User: The target is a bacterial acyl carrier protein.

Target sequence: MEKEEIFNKIADIISDQFDVERSTITETLNFKTDLDADSIDFVEFVLELEDTFNAEISDEDAEKLNTIDEAVNYILAQQSK

Starting nanobody: QVQLVETGGGLVQPGGSLRLSCAASGFFFRYFGYGWARQVPGKGLEWVSYISDDGSTYYQDSVKGRFTISRDNAKSTVYLQMNSLKPEDTAVYYCATLFYLRFRNELYQSWGQGTQVTVSS

Here is the predicted structure of the unmutated complex.
Amino acid sequence: MEKEEIFNKIADIISDQFDVERSTITETLNFKTDLDADSIDFVEFVLELEDTFNAEISDEDAEKLNTIDEAVNYILAQQSK
Amino acid sequence: QVQLVETGGGLVQPGGSLRLSCAASGFFFRYFGYGWARQVPGKGLEWVSYISDDGSTYYQDSVKGRFTISRDNAKSTVYLQMNSLKPEDTAVYYCATLFYLRFRNELYQSWGQGTQVTVSS
Repeated sequence: MEKEEIFNKIADIISDQFDVERSTITETLNFKTDLDADSIDFVEFVLELEDTFNAEISDEDAEKLNTIDEAVNYILAQQSK
Repeated sequence: QVQLVETGGGLVQPGGSLRLSCAASGFFFRYFGYGWARQVPGKGLEWVSYISDDGSTYYQDSVKGRFTISRDNAKSTVYLQMNSLKPEDTAVYYCATLFYLRFRNELYQSWGQGTQVTVSS
């Protein structure tokens, strides 16, 4: 799966879950500062990423992911394993 | 995916004590609440105790003063200290977490496999 496709899927998830206009979402969007989300909302977002990409994201790794481009790169790296 | 494993069950005499442990793995332990439920022979499943993410505790009336739930976030573990055990406490004890996923409008549940506690002479 290519970088652009991963980004688009993540952006669609964010738009749907947090009611953010899809056209405003960029690679630098920060999950923890740019969204109106509590801790459970972030957990739910990570669960959706795991389901969408058939991935396992550890607590340690998830806490290090702050922006969409970081999440894209993480998923790319996991897929090349 | 939250995975839960109970340990600490066994055979104990009335008036004795046991400490159950629930080791959690996978996912953001400190953000979740955890509970203990038990399956008493011949009866349905019943909640025994619950501890929230902020440490607030809740107990079924029949165990108040005898059981103490606690959590250790550094070890990702929940405990149930059971004192003054009675034959009616005999059951399979399950550790569980439940939380509501507001975007999916779903209740998420994860349950352990259970540990047997038998209180008998």

Model: All the structures and outcomes discussed here come from prediction rather than from experiment.

User: Numbering sequentially along each chain, what does Phe103 to Glu do in the nanobody's CDR3?

Model: It is computed to be unfavorable. Neither the starting design nor this mutant settles into a reliable position on the target, so contacts cannot explain the drop. The starting design remains the running best.

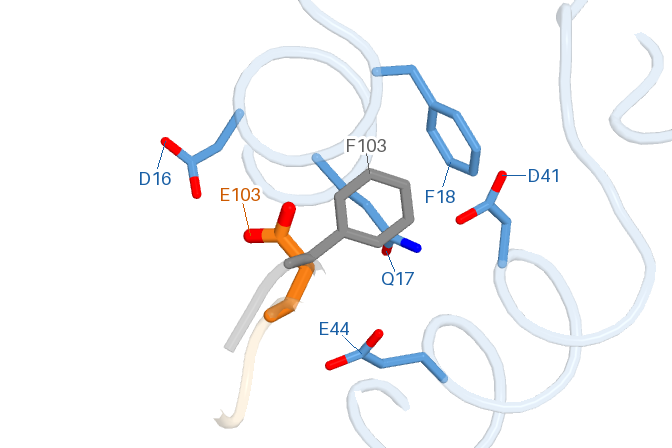
Phe103 to Glu near the target's Asp16, Gln17, Asp41 and Glu44, with the old side chain gray, the new one orange and target residues blue. Only one of the repeated predictions is pictured each time, with dashes for its possible hydrogen bonds; the discussion ignores those that don't recur across predictions.

User: What about Phe27 to Tyr, in CDR1?

Model: The prediction is essentially unchanged. Adding a hydroxyl to the ring leaves the binding mode just as uncertain, and the substitution is not kept.

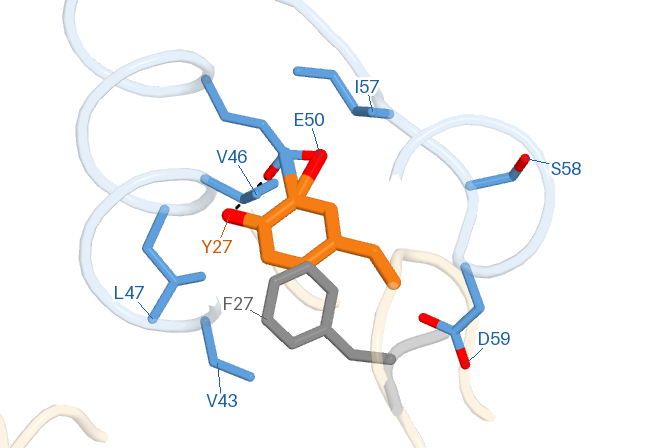
Phe27 to Tyr, with target residues including Leu47, Glu50 and Ile57.

User: And its neighbor, Phe28 to Val?

Model: That mutant underperforms in silico. A small branched side chain replaces a large ring, but with no trustworthy complex for either design, the cause is unclear.

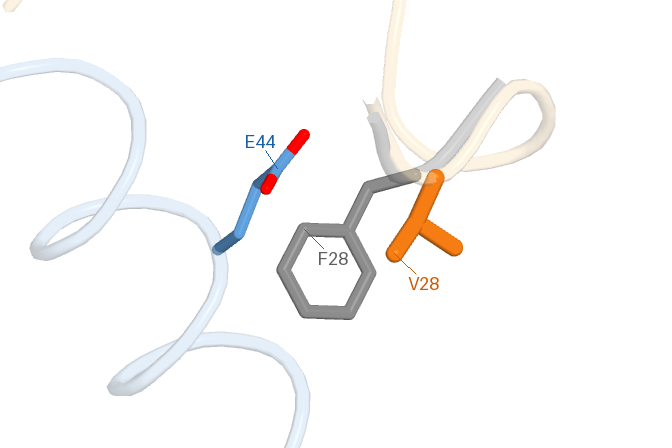
Phe28 to Val beside the target's Glu44, with the old binder laid onto the new pose.

User: Suppose Phe27 to Gln, Phe99 to Tyr and Phe103 to Glu are made together.

Model: The combination comes out ahead in the prediction and becomes the running best. A well-defined complex now appears. Gln27 hydrogen bonds to the target's Glu50 and to the backbone of its Ile57, while Tyr99 rests against the target's Ile40. Glu103 lies against the target's Gln17 and Glu44 and makes a backbone hydrogen bond to the latter, although its negative charge is close to the target's Asp16. This mutant alone cannot divide the credit among the substitutions.

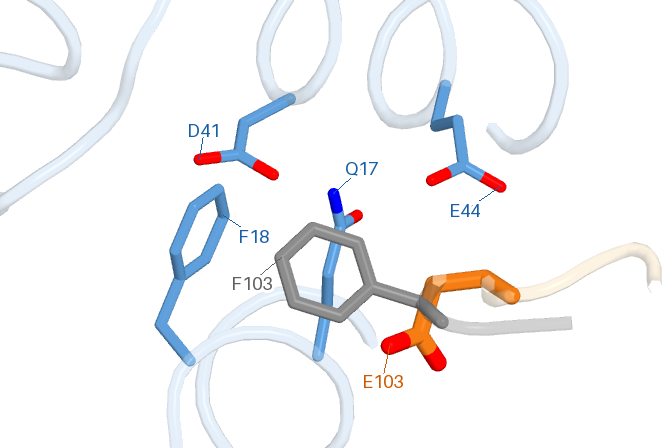
Phe103 to Glu, with the target's Gln17, Phe18, Asp41 and Glu44.

User: From there, how do Phe28 to Leu, Arg30 to Lys and Glu103 to Ile fare?

Model: They are far inferior by the score, and the complex is no longer reliably placed. In the running best, Phe28 covers the target's hydrophobic Val43, Val46 and Leu47, and Arg30 in CDR1 forms a salt bridge with the target's Glu63. Leucine stays hydrophobic, lysine stays positive, and isoleucine removes a like-charge pairing, yet the set is not tolerated. Any of them could be responsible.

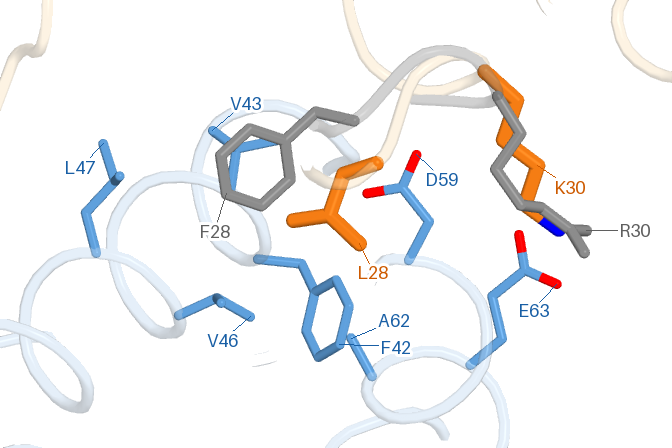
Phe28 to Leu and Arg30 to Lys, with target residues including Val43, Val46, Leu47 and Glu63.

User: What if only Gln27 to Phe is made, restoring the original residue?

Model: It falls far behind in the prediction, with no dependable pose. Phenylalanine's ring cannot make Gln27's hydrogen bonds to the target's Glu50 and Ile57, which suggests that these help hold CDR1 in place. The reversion also shows that Tyr99 and Glu103 are not enough without the change at position 27, so Gln27 stays.

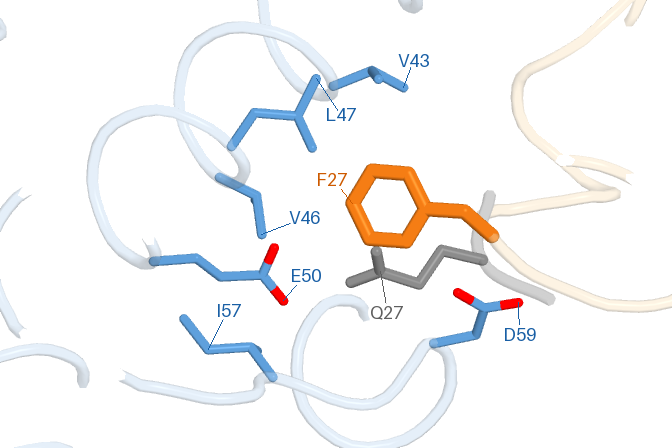
Gln27 to Phe, with target residues including Glu50, Ile57 and Asp59.

User: What happens with Tyr108 to His, in CDR3?

Model: It outperforms the running best in silico by a wide margin and takes its place. Neither tyrosine nor histidine makes a consistent contact with the target, so the contacts do not explain the gain. An effect on the shape of the loop is possible, but that is conjecture.

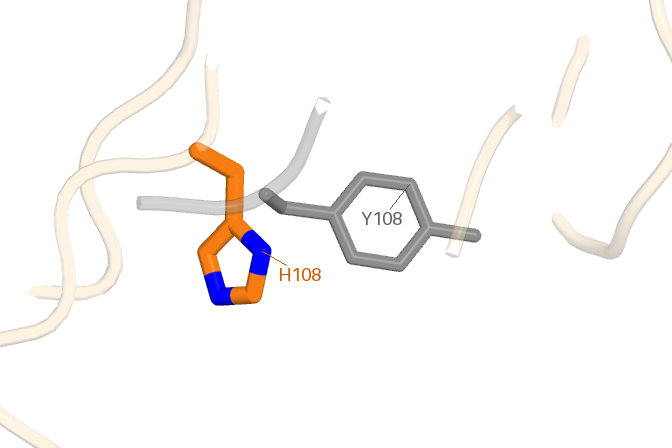
Tyr108 to His, with no target residue close enough to be drawn.

User: How about Gln27 to Ile, Tyr99 to Asp and Leu101 to Phe?

Model: Together they are computed to be strongly unfavorable, and the binding mode becomes uncertain. Isoleucine lacks the amide through which Gln27 bonds to the target's Glu50 and Ile57. Aspartate puts a charge where Tyr99 meets the target's nonpolar Ile40, and phenylalanine adds bulk where Leu101 in CDR3 touches the target's Glu44. Each is a plausible liability, but their effects cannot be separated.

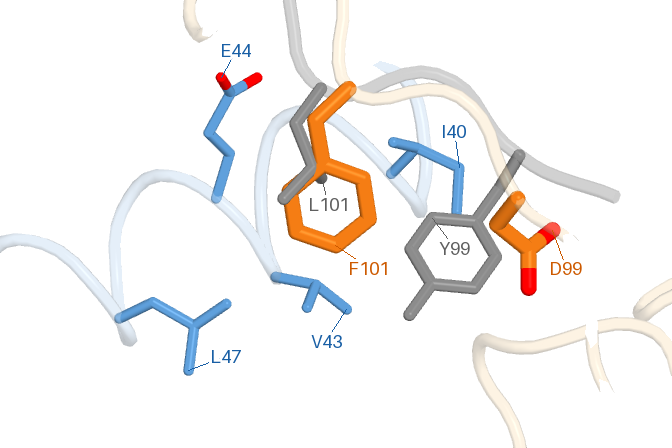
Leu101 to Phe and Tyr99 to Asp, with the target's Ile40, Val43, Glu44 and Leu47.

User: And Phe28 to Asn, Tyr31 to Phe and Arg104 to Lys?

Model: This mutant comes out far behind, without a credible placement. Asparagine is polar where Phe28 covers a hydrophobic patch. Tyr31 in CDR1, which sits against the target's Ser39, Phe42 and Val43, loses its hydroxyl. Arg104 in CDR3 forms salt bridges with the target's Glu48 and Asp51 and hydrogen bonds to the backbone of its Leu47, and lysine may not span all of those. No single substitution can be blamed.

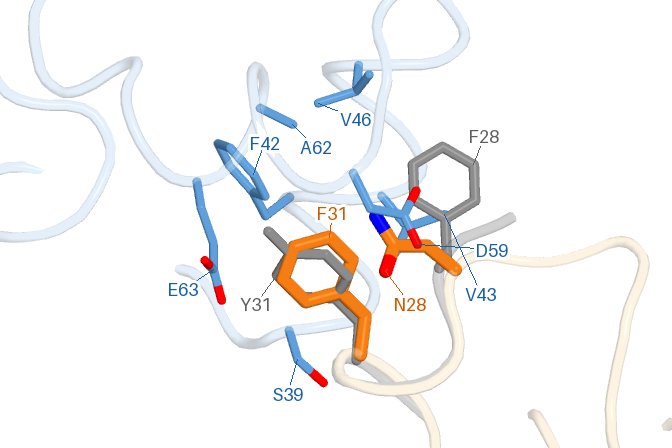
Tyr31 to Phe and Phe28 to Asn laid onto the earlier design's pose, with target residues including Ser39, Phe42, Val43 and Val46.

User: What comes of Phe28 to Ile, Tyr100 to Gly and Arg102 to Tyr?

Model: The score rates them far inferior, and the model cannot place the nanobody with any certainty. Position 28 again loses its ring. In CDR3, Tyr100 only grazes the target's Ile40, though glycine could loosen the loop, and tyrosine cannot replace Arg102's salt bridge with the target's Asp41. These remain possible causes, and the running best stands.

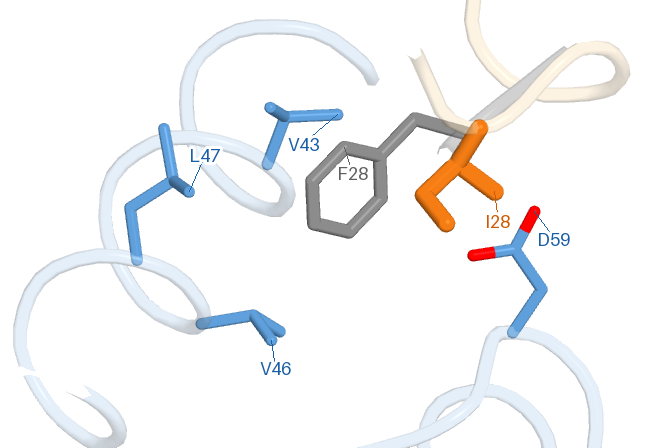
Phe28 to Ile laid onto the earlier design's pose, with the target's Val43, Val46, Leu47 and Asp59.

User: What does Tyr31 to Trp do by itself?

Model: It is computed to be favorable, and becomes the running best. Like tyrosine, tryptophan makes a backbone hydrogen bond to the target's Ser39 and lies against Ser39, Phe42 and Val43. Its larger ring system also reaches the target's Asp59, Ala62 and Glu63, and that wider coverage probably accounts for the gain. The improvement comes even though the binder's Glu103 is once more close to the target's Asp16.

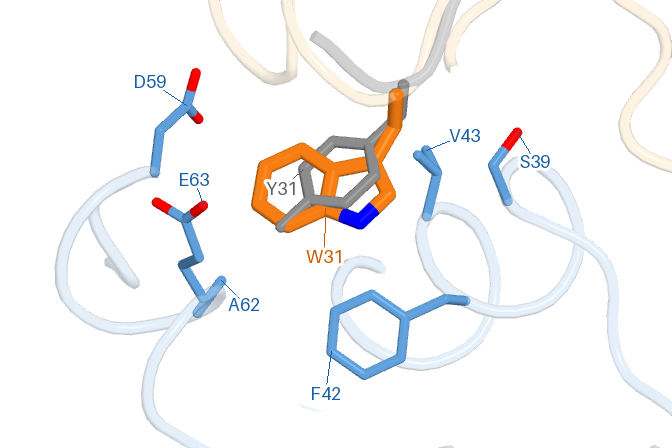
Tyr31 to Trp, with the target's Ser39, Phe42, Val43, Asp59, Ala62 and Glu63.

User: And Trp31 to His?

Model: Histidine underperforms in silico. It hydrogen bonds to the target's Ser39 and Glu63 and still touches Phe42 and Val43, but no longer covers Asp59 or Ala62. Elsewhere, the binder's Arg30 loses its salt bridge with Glu63, and its Asp53 in CDR2 loses contact with Ser39. The new polar contact apparently does not make up for these losses.

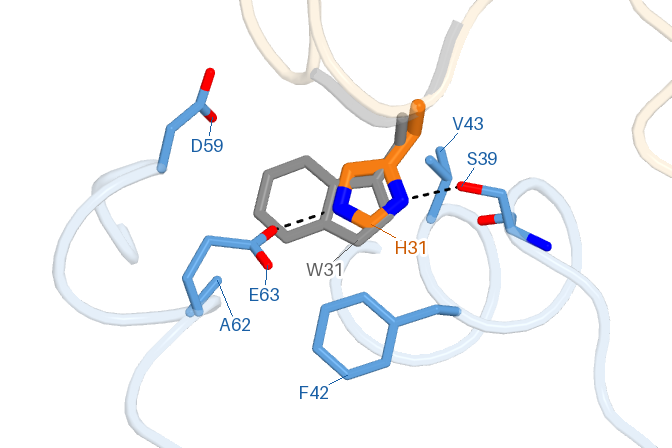
Trp31 to His, with target residues including Ser39, Phe42, Val43 and Glu63.

User: How does Phe28 to Tyr compare with the running best?

Model: It is far inferior by the score. Tyrosine keeps the contacts with the target's Val43, Val46 and Leu47 and the backbone hydrogen bond to its Asp59. It even adds a hydrogen bond to the target's Glu50, but the binder's Gln27 loses its own bond to that residue. The hydroxyl may be competing with Gln27, although this exchange hardly explains so large a drop.

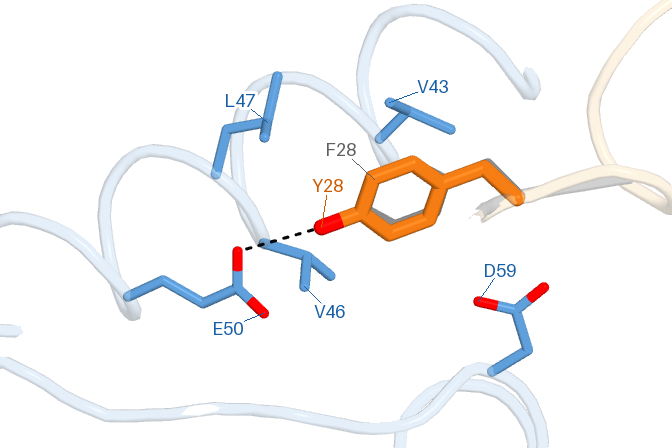
Phe28 to Tyr, with the target's Val43, Val46, Leu47, Glu50 and Asp59.

User: What about Arg104 to Ile?

Model: The substitution is computed to be highly unfavorable, leaving no convincing complex. Arginine lies along the target's Leu47, hydrogen bonds to that residue's backbone and pairs with the target's Glu48 and Asp51, while its own backbone bonds to the target's Glu44. Isoleucine offers hydrophobic surface but no charge or side-chain hydrogen bonds. Since it is the only change, Arg104 looks like an anchor on this acidic stretch.

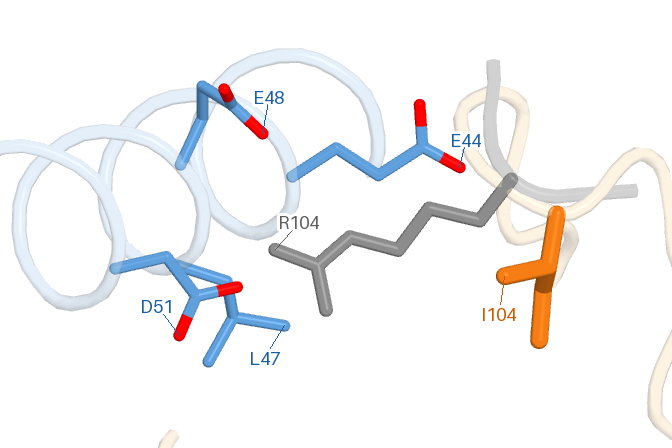
Arg104 to Ile, with the target's Glu44, Leu47, Glu48 and Asp51.

User: Suppose Phe28 to Tyr is combined with Asp53 to Thr and Tyr99 to Phe.

Model: The prediction puts that mutant far behind, and its pose is unreliable. The added substitutions alter residues that touch the target's Ser39 and Ile40, respectively. Tyr28 is already costly alone, so all this shows about Thr53 and Phe99 is that together they do not rescue it.

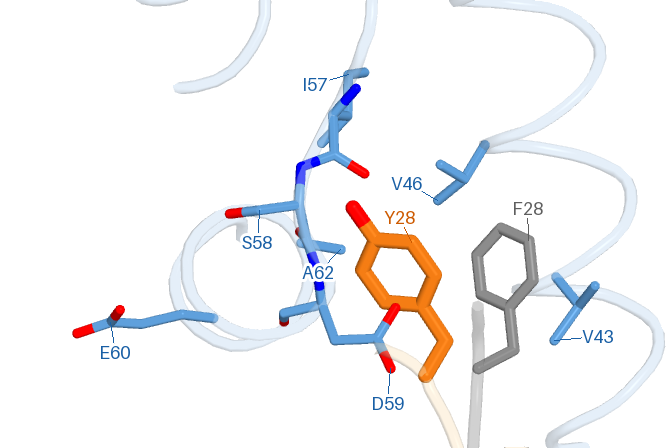
Phe28 to Tyr laid onto the earlier design's pose, with target residues including Val43, Val46 and Asp59.

User: What does Phe28 to Val do in the current background?

Model: It underperforms heavily in silico. Valine touches only the target's Asp59, leaving Val43, Val46 and Leu47 behind. The binder's Gln27 loses its hydrogen bonds to the target's Glu50 and Ile57, and its Phe29 loses a backbone bond to Asp59. A new hydrogen bond from the binder's Asp53 to the target's Ser39 does not compensate. The Phe28 ring therefore seems to position its CDR1 neighbors as well as cover the patch.

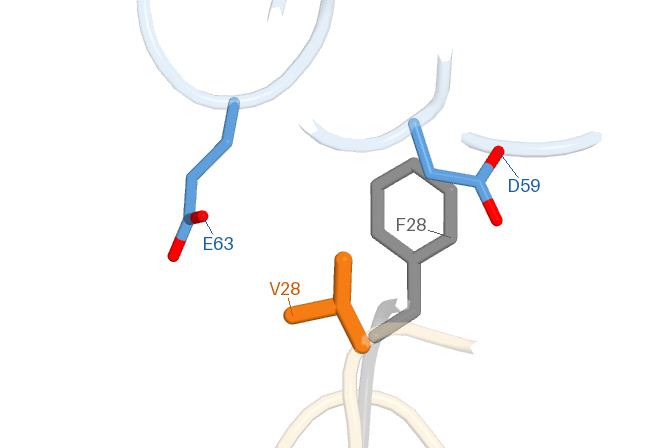
Phe28 to Val near the target's Asp59 and Glu63, with the old binder laid onto the new pose.

User: And Gly26 to Phe, at the start of CDR1?

Model: It is computed to be markedly unfavorable, with the placement again in doubt. Gly26 only brushes the target's Asp59, so lost contact explains little. Glycine may permit a backbone shape that the loop needs, or there may be no room for a ring.

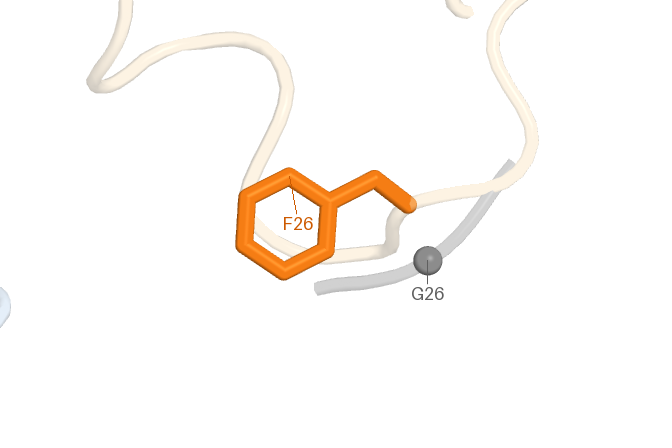
Gly26 to Phe laid onto the earlier design's pose, with no target residue close enough to be drawn.

User: How does Trp31 to Phe fare?

Model: Phenylalanine comes out behind in the prediction. It keeps the backbone hydrogen bond to the target's Ser39 and touches Ser39, Phe42, Val43 and Glu63, but misses Asp59 and Ala62. The binder's Asp53 also slips away from Ser39. Tyrosine, histidine and phenylalanine all trail tryptophan, which suggests that this site rewards a broad ring surface.

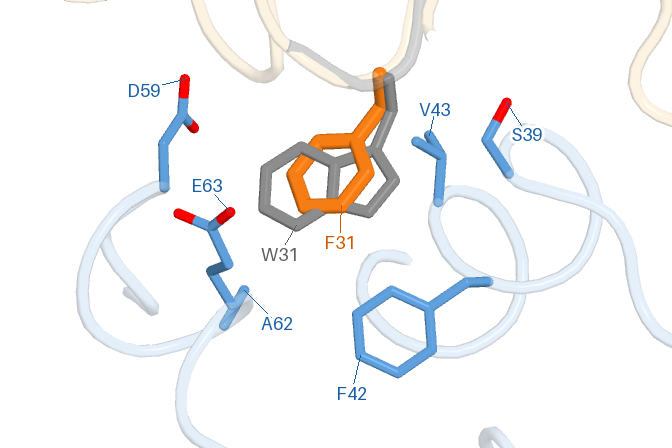
Trp31 to Phe, with target residues including Phe42, Val43, Asp59 and Ala62.

User: What about Gln27 to Lys?

Model: The two are about level by the score, so Gln27 is retained. Lysine turns the hydrogen bond with the target's Glu50 into a salt bridge and keeps the bond to its Ile57 backbone, while the binder's Phe29 loses its backbone bond to the target's Asp59. A long, flexible hydrogen bond donor seems to suit this position, with no evident net benefit from charge.

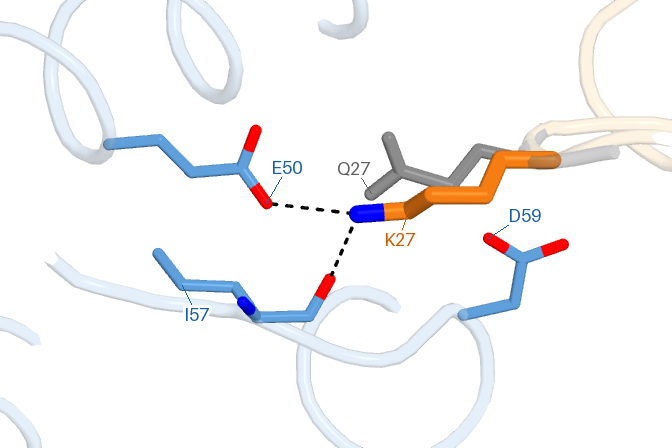
Gln27 to Lys, with the target's Glu50, Ile57 and Asp59.

User: Which design is best overall, and what does this target want from a binder?

Model: The best carries Phe27 to Gln, Tyr31 to Trp, Phe99 to Tyr, Phe103 to Glu and Tyr108 to His. It is far superior to the start by the score, and its interface is predicted with confidence.

Final sequence: QVQLVETGGGLVQPGGSLRLSCAASGQFFRWFGYGWARQVPGKGLEWVSYISDDGSTYYQDSVKGRFTISRDNAKSTVYLQMNSLKPEDTAVYYCATLYYLRERNELHQSWGQGTQVTVSS

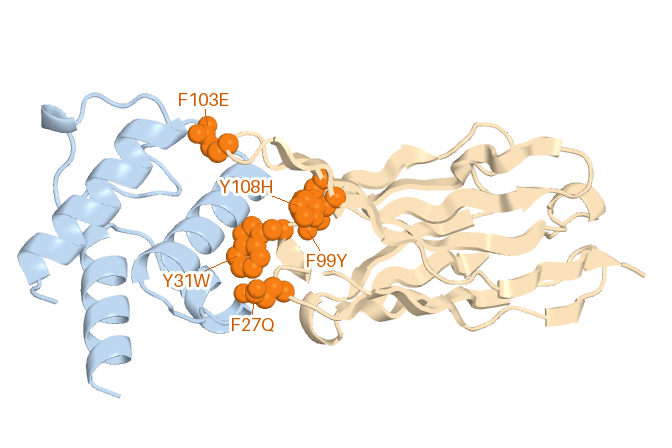
The whole final complex, with the target pale blue, the binder pale orange and the side chains that differ from the start as orange spheres.

The predictions favor a binder that covers the target's hydrophobic helix surface with aromatic rings and meets the surrounding acidic residues with hydrogen bond donors and positive charges. In CDR1, that means Phe28 over the target's Val43, Val46 and Leu47, Trp31 reaching from the target's Ser39 and Phe42 to its Ala62 and Glu63, and glutamine or lysine at position 27 for the target's Glu50 and Ile57. In CDR3, Arg104 serves the target's Glu48 and Asp51.

Other contacts are less well tested. The binder's Arg30 and Arg102 pair with the target's Glu63 and Asp41, respectively. Its Phe32 and Tyr99 rest on the target's Ile40, and the backbone of its residues 102 to 104 bonds to the target's Glu44. His108 is favored for reasons the contacts do not reveal, while Glu103 has no demonstrated benefit of its own.

The predictions argue against phenylalanine at binder positions 26 and 27, a smaller side chain or an added hydroxyl at 28, a smaller ring at 31, and trading Arg104's charge for a hydrophobic side chain.